# Shaping a minibinder against an LprI-like domain

The target was a lysozyme inhibitor LprI-like N-terminal domain-containing protein from Oceanospirillales.

Target sequence: MNKMISLLFAFVSLSAFATDAAPDCQNATTTMEINQCALLQLEMAEAEMYRYLDAALNDHEADASLVESIQLAQEAWEGYREAHCDAVYTQWRDGTIRGVMSLSCKKQLTQARTHTLWASFLITMEGESSLPEPEH

Starting minibinder sequence: MTLRKVRDGLQLVDADYPQLAAELSRKDPAVAAAYERGAPFSDDDKFAIIRALYKNILGIDEFEPD

A model of the two together, with the target as the first chain:
Amino acid sequence: MNKMISLLFAFVSLSAFATDAAPDCQNATTTMEINQCALLQLEMAEAEMYRYLDAALNDHEADASLVESIQLAQEAWEGYREAHCDAVYTQWRDGTIRGVMSLSCKKQLTQARTHTLWASFLITMEGESSLPEPEH
Amino acid sequence: MTLRKVRDGLQLVDADYPQLAAELSRKDPAVAAAYERGAPFSDDDKFAIIRALYKNILGIDEFEPD
Repeated sequence: MNKMISLLFAFVSLSAFATDAAPDCQNATTTMEINQCALLQLEMAEAEMYRYLDAALNDHEADASLVESIQLAQEAWEGYREAHCDAVYTQWRDGTIRGVMSLSCKKQLTQARTHTLWASFLITMEGESSLPEPEH
Repeated sequence: MTLRKVRDGLQLVDADYPQLAAELSRKDPAVAAAYERGAPFSDDDKFAIIRALYKNILGIDEFEPD
């Protein structure tokens, strides 16, 4: 069972709490600043993925076996993303850019997961969809 | 921001540039050319690598002139 609500509040409330100035990605010039930018991009991708996951679970709510299977697949995918992007972090361990590369890895996999959720579970037999095809 | 400010702020070490060039060469023609020439990279090659990092990893491709 996934707790969908936690992602909607996390990037809004905590990212801004300490300062009036969120990172300006168009002017990010330090390692800390580009890590913060990459994290923001990941958080936006995660929020989008959970929006599509919730739509998939809702569209199929009358089919408890399918709902359970979708949730199990999501849980397995989350473990895969962590392990794969930890390998990317290890690949880049000797440089200062490793954080950005790992966060970008997670973003790209998350965007691909959103598209998979849409293609697999949000298109009706008539070819209509409850949400649009994701841009990624 | 300028590419010089980014170079100074990121503080990439010389060993970072070959790994970035290899990763970004498939995505950027200037980086592909730098990768083919190989290390040691010129300052212009390093700026092309940093520009490609921002564009292809962060989606940022506007820089002010130095």

Every structure and outcome here was predicted by computer, and none was measured.

## Helix 4 and the target's nonpolar patch

Let's begin on the binder's helix 4, with Y54→F. The tyrosine lay against the target's I34 and hydrogen-bonded to the backbone of its A28. The variant scored below the starting design. Phenylalanine still met I34, but without a hydroxyl it could not bond to A28, and the binder's L10 lost contact with the target's T29 and T30. That hydroxyl probably helped hold the target's loop against the binder.

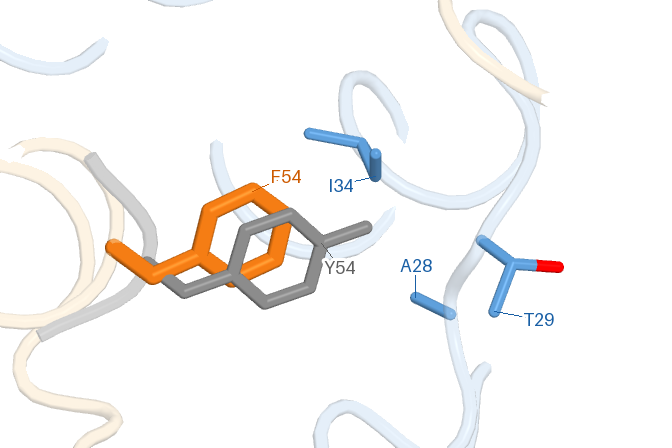
Y54→F near the target's A28, T29 and I34, with the old side chain gray, the new one orange and target residues blue. Throughout, dashed lines are the polar contacts of just the one model drawn; the text follows the consensus of the predictions, so the two can differ.

Next door came L53→F, at a binder leucine that rested on the target's I97. The predicted effect was positive, and this became the best design so far. The ring kept I97 and also reached the target's I34 and V100, while the binder's L20 gained contact with I97. A larger nonpolar side chain seems to have filled this hydrophobic patch more fully.

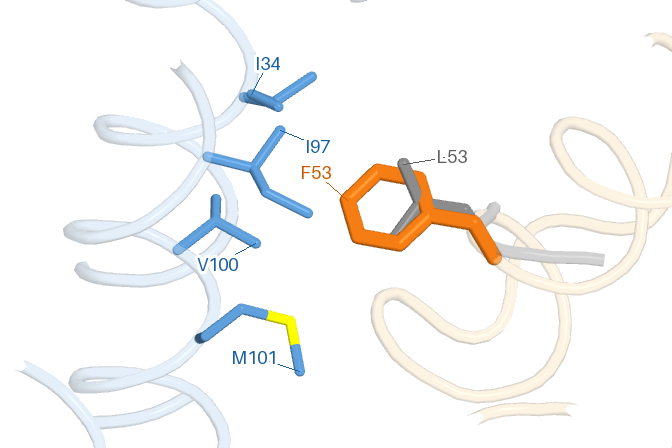
L53→F among the target's I34, I97, V100 and M101.

Then F53→Q put an amide in place of that ring and its contacts with the target's I34, I97 and V100. This swap was predicted to weaken binding greatly. Glutamine left all three and only grazed the target's M101, and contacts along the binder's first helix rearranged. A polar group was presumably a poor partner for so greasy a surface. F53 stayed.

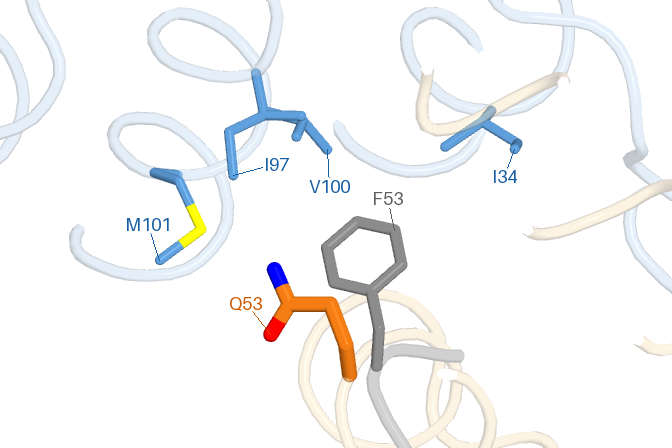
F53→Q with the target's I34, I97, V100 and M101.

## The N-terminal region and the outside of helix 2

At the binder's tip, M1→P replaced a methionine lying across the target's Q26, N27 and T29. The predicted effect was neutral, and M1 was kept. Proline only brushed the target's Q26, A28 and T29, which suggests that methionine's closer contacts had contributed little.

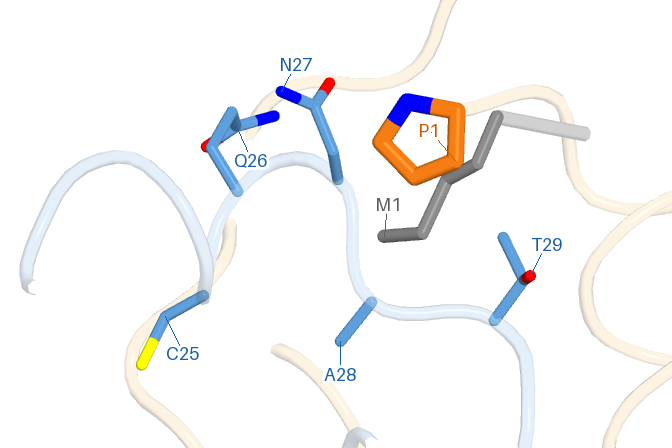
M1→P beside the target's stretch from C25 to T29.

K27→T fell on the binder's helix 2, where the lysine had no lasting contact with the target. The variant scored below the best design so far. Threonine made none either, so the contacts offer no explanation. Its branched side chain is less suited to helices than lysine's, which may have mattered.

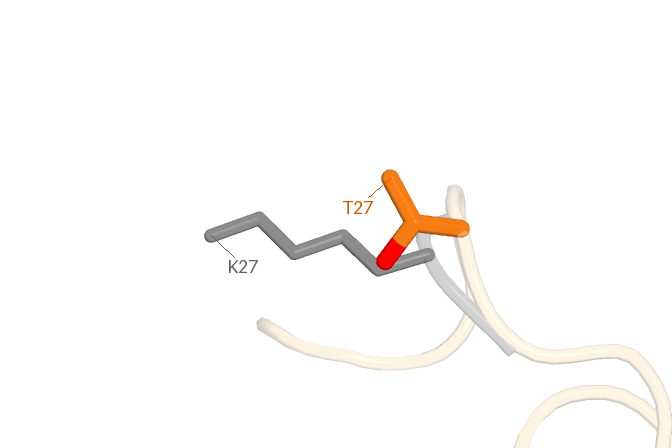
K27→T, with no target residue near enough to draw.

On the binder's helix 1, K5→I changed a lysine that leaned on the target's T29. The predicted effect was strongly negative. Isoleucine did not stay in touch with the target, and the binder's M1 and V6 also lost T29, while its L10 lost the target's T30. A branched, wholly nonpolar residue here may have altered how the entire segment sat.

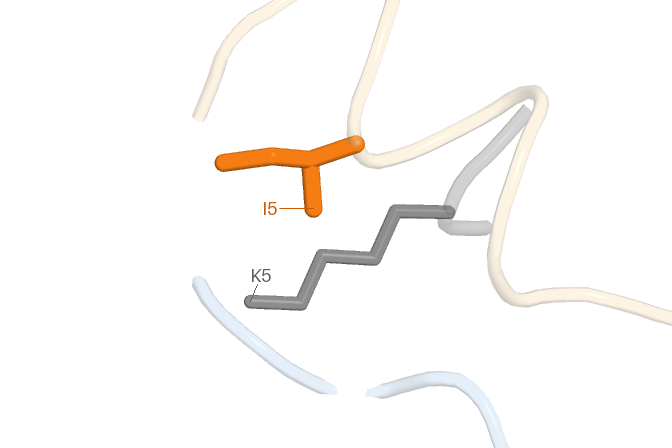
K5→I, with the old binder laid onto the new pose and no target residue near enough to draw.

In the binder's following loop, L12→Q replaced a leucine that only skimmed the target's T96. This variant scored far below the best design so far. Glutamine met the target's T30 instead, and the binder's K5 bonded to the target's N27, but the binder's M1, V6 and L10 lost contacts with T29 or T30. Leucine may have mattered more for shaping the binder than for touching the target.

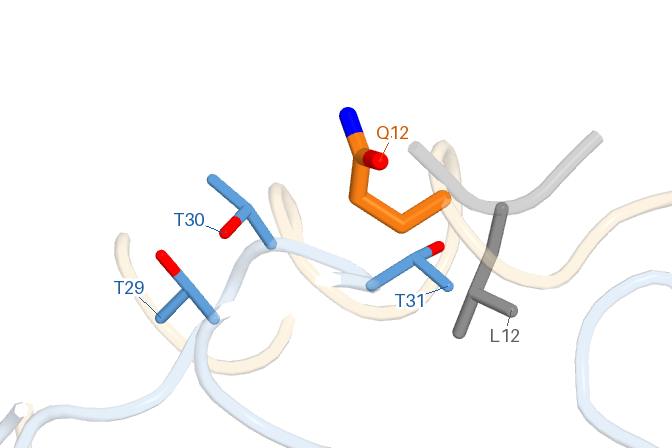
L12→Q near the target's T29, T30 and T31, with the old binder laid onto the new pose.

## Around the target's T29 and I34

Back on helix 4 came L58→R. The binder's leucine sat against the target's I34, with a backbone hydrogen bond to its Q41. The swap was predicted to weaken binding sharply. Arginine kept I34 and bonded to the backbone of the target's C25, but the Q41 bond went, along with contacts from the binder's M1, V6 and L10. A long, charged side chain probably fitted this largely nonpolar spot badly, new bond notwithstanding.

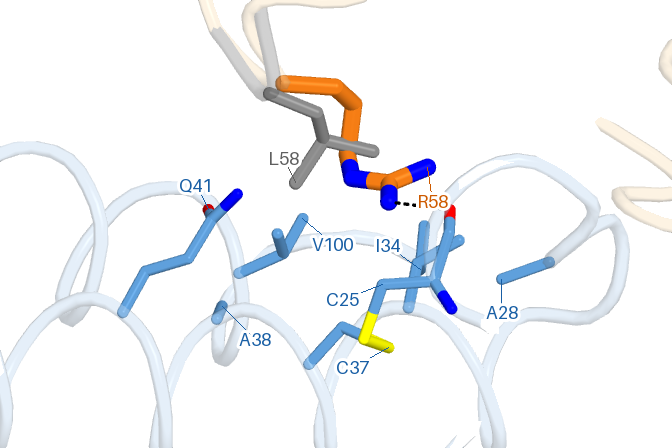
L58→R among the target's C25, I34, A38 and Q41.

V6→N made a small nonpolar binder residue polar, just where it met the target's T29. The variant fell far below the best design so far in score. Asparagine had no stable target contact, and the binder's M1 came away from the target's Q26, N27 and T29. Valine likely offered both a surface for threonine's methyl group and support for the binder's tip.

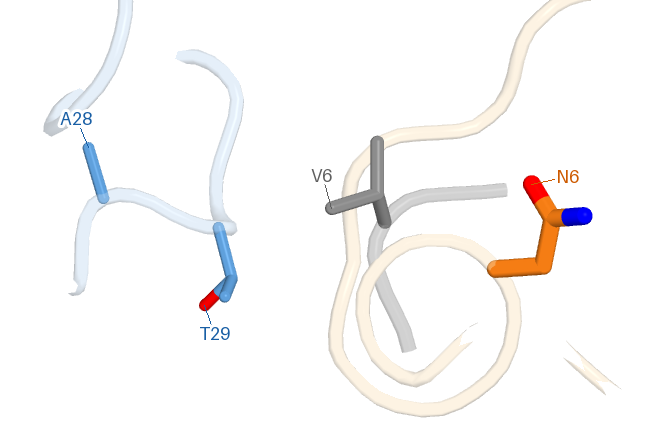
V6→N next to the target's A28 and T29.

With L10→M, the binder residue nestled against the target's T30 and I34 became unbranched and more flexible. The predicted effect was negative. Methionine kept I34, and its backbone bonded to the target's T29 and T31, but the contact with T30 was gone. Leucine's branched shape may simply have fitted better.

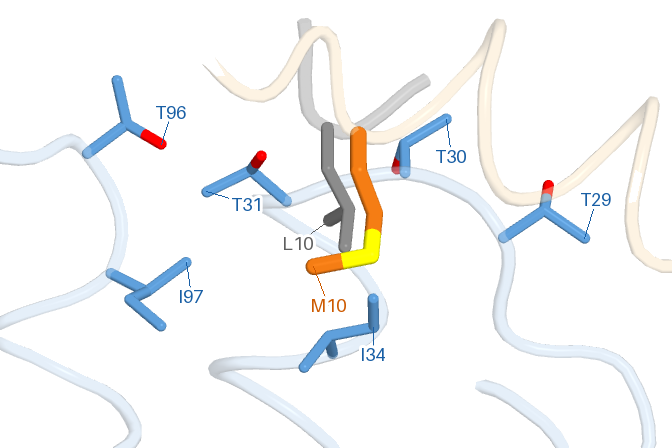
L10→M with the target's T29, T30, T31 and I34.

## Helix 4's outer side, helix 2 and helix 1

K46→R exchanged one positive side chain for another on the binder's helix 4, where the lysine made no regular contact with the target. It was predicted to strengthen binding, and the variant, carrying both F53 and R46, became the best design so far. Arginine did not settle on the target either, so the contacts leave the gain unexplained. An effect within the binder's own fold is one possibility.

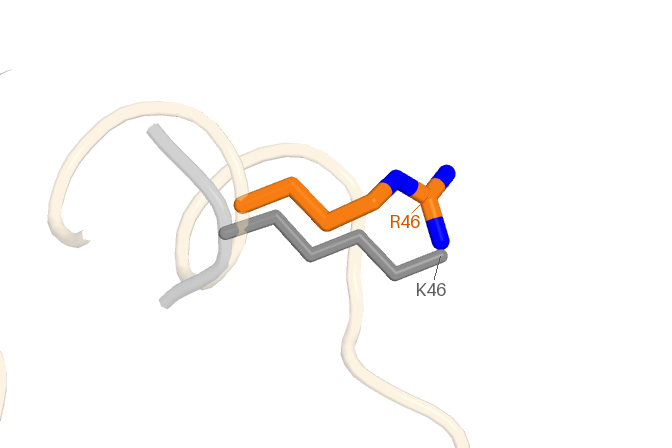
K46→R, with no target residue close enough to show.

On the binder's helix 2, A15→V enlarged an alanine that touched the target's D94. The variant scored below the best design so far. Valine touched the same residue and gained nothing new. Extra nonpolar bulk probably had little to offer a charged neighbour, and valine is also a poorer helix former than alanine.

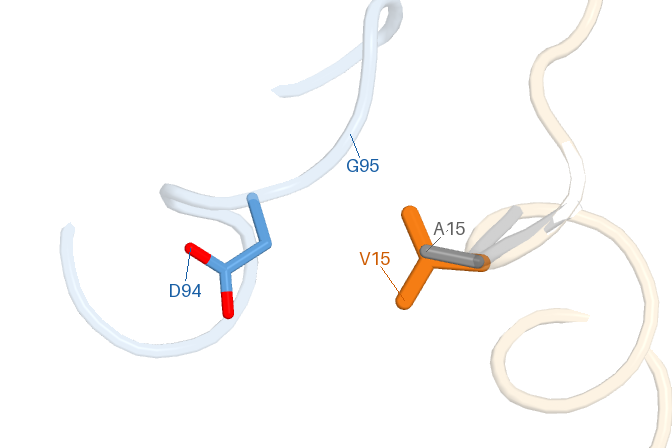
A15→V beside the target's D94 and G95.

V6→A went the other way in size, trimming the binder's valine against the target's T29. Here the predicted effect was negative. Alanine scarcely reached T29, the binder's M1 lost the target's Q26 and T29, and its L10 lost T30. New contacts from the binder's L58 and I60 evidently did not compensate. Together with the asparagine result, this suggested a need for nonpolar bulk at position 6.

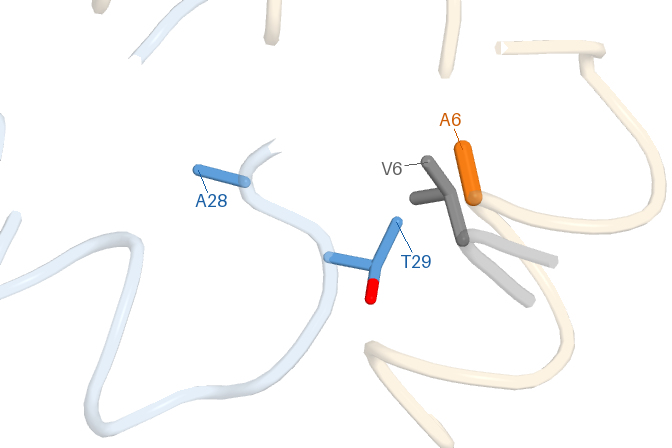
V6→A next to the target's A28 and T29.

## The target's M101 and its N27 loop

I57→R changed a helix 4 residue of the binder that lay on the target's M101 and bonded through its backbone to the target's K107. The variant scored far below the best design so far. Yet arginine kept both interactions and added a hydrogen bond to the target's S104, and the binder's N56 gained a backbone bond to the target's Q108. The contacts alone do not account for the drop. Perhaps partly burying a positive charge, not far from K107, cost more than those bonds returned.

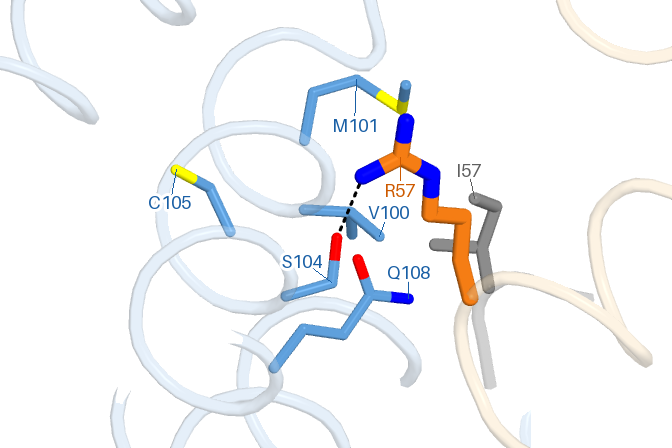
I57→R near the target's M101, S104 and Q108.

M1→P then came up again, now with R46 in the binder and methionine still lying on the target's Q26, N27 and T29. The variant scored about level with the best design so far and was not kept. Proline made only glancing contacts, while the binder's E62 gained a backbone bond to the target's Q26. Again, the methionine looked dispensable.

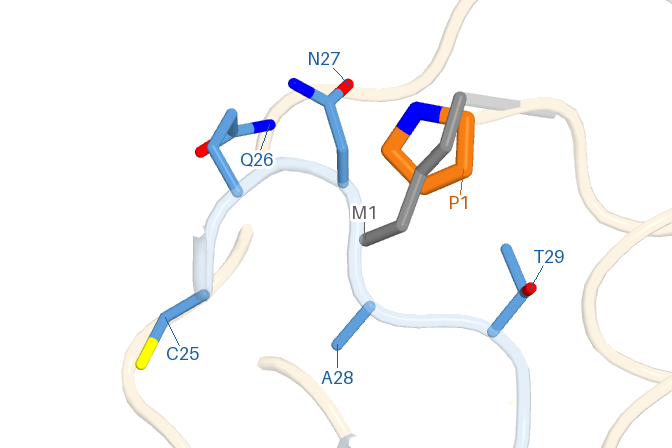
M1→P, made on the R46 design, beside the target's C25 to T29.

K5→E reversed the charge of the binder residue leaning on the target's T29. Predicted binding was essentially unchanged, and K5 remained. Glutamate made only faint contact with T29, and the binder's V6 lost its own. Set beside isoleucine, this suggested that a flexible, polar side chain mattered more than the sign of its charge.

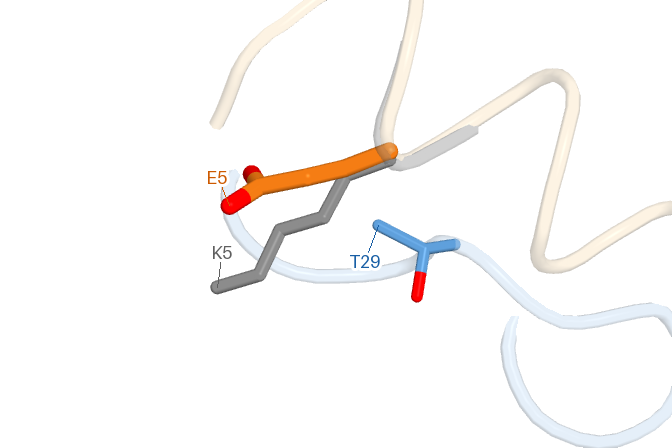
K5→E next to the target's T29.

V6→G removed altogether the binder side chain that rested on the target's T29. The predicted effect was heavily negative. The complex could not be modelled reliably, so there were no trustworthy contacts to read. Glycine offers no side chain for packing and tends to loosen helices, and either could have contributed.

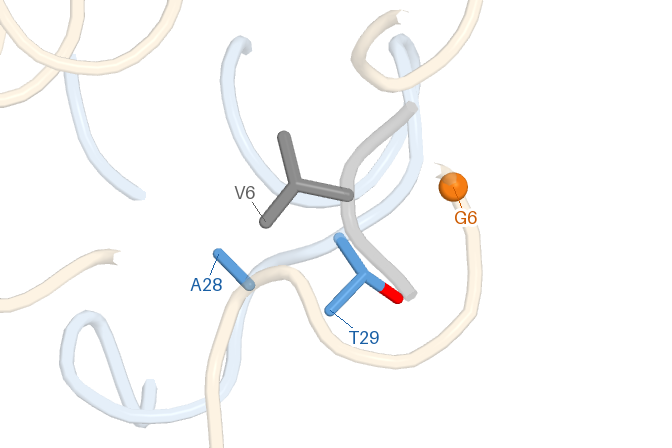
V6→G near the target's A28 and T29, with the variant laid onto the earlier design's pose.

L10→N put an amide where the binder's leucine met the target's T30 and I34 and shared a backbone hydrogen bond with its T29. This was predicted to weaken binding severely. Asparagine merely grazed T29, the binder's Q11 took up contacts with the target's T30 and T31, and the binder's F53 lost the target's I97. With methionine having cost less, nonpolar character seemed the first requirement here and shape the second.

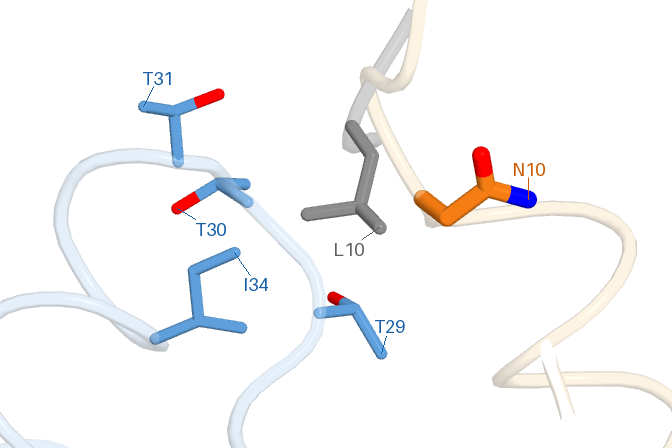
L10→N with the target's T29, T30, T31 and I34.

## Beside the target's W92

On the binder's helix 2, E23→I replaced a glutamate lying against the target's W92. The variant scored below the best design so far. Isoleucine also lay against W92, while the binder's V13 lost the target's T96 and its L10 gained a backbone bond to the target's T31. The cause was not clear from these changes, though glutamate may have been better at touching the ring while leaving a charged tip in water.

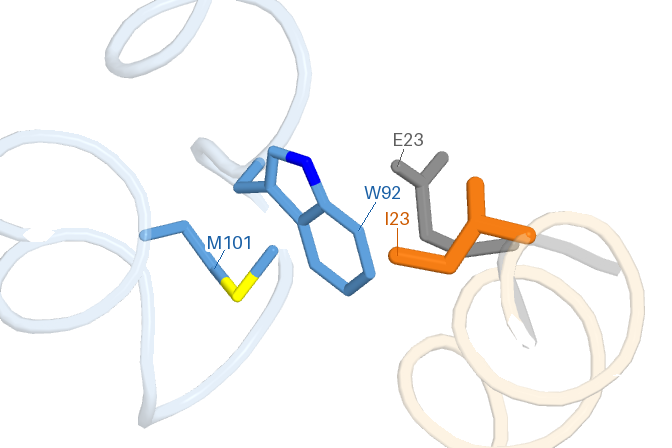
E23→I near the target's W92 and M101.

## What this target wants from a binder

The best design overall carried two swaps, L53→F and K46→R. It scored above the starting design, and its interface was predicted with confidence.

Final sequence: MTLRKVRDGLQLVDADYPQLAAELSRKDPAVAAAYERGAPFSDDDRFAIIRAFYKNILGIDEFEPD

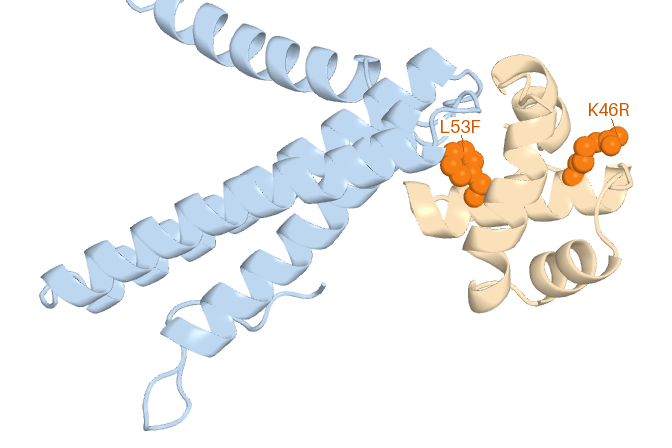
The whole final complex, with the target pale blue, the binder pale orange and the side chains that differ from the start as orange spheres.

The predictions favor a nonpolar centre covering the target's I34, I97, V100 and M101. On the binder, that means an aromatic ring at 53, leucine at 10 and 58, and isoleucine at 57. Every polar or charged replacement tried at these positions scored far lower, even when it added hydrogen bonds.

Along the target's loop from Q26 to T30, they favor the binder's Y54, whose hydroxyl reaches the backbone of the target's A28, and a nonpolar side chain of valine's size at binder position 6. Position 5 accepted either charge but not isoleucine, and position 1 tolerated proline. Leucine was preferred to glutamine at 12, despite hardly meeting the target.

On the other flank, the binder's Q19, L20 and E23 lay against the target's W92, its D16 hydrogen-bonded to the target's T96, and its A15 touched the target's D94. Only 15 and 23 were varied, and there the predictions favor alanine and glutamate over branched nonpolar residues. Away from the interface, they favor arginine at 46 and lysine at 27, for reasons the contacts did not reveal.

Above all, the predictions argue against putting polar groups into the nonpolar centre, shrinking position 6, or disturbing the way helix 1 sits on the target's T29 and T30.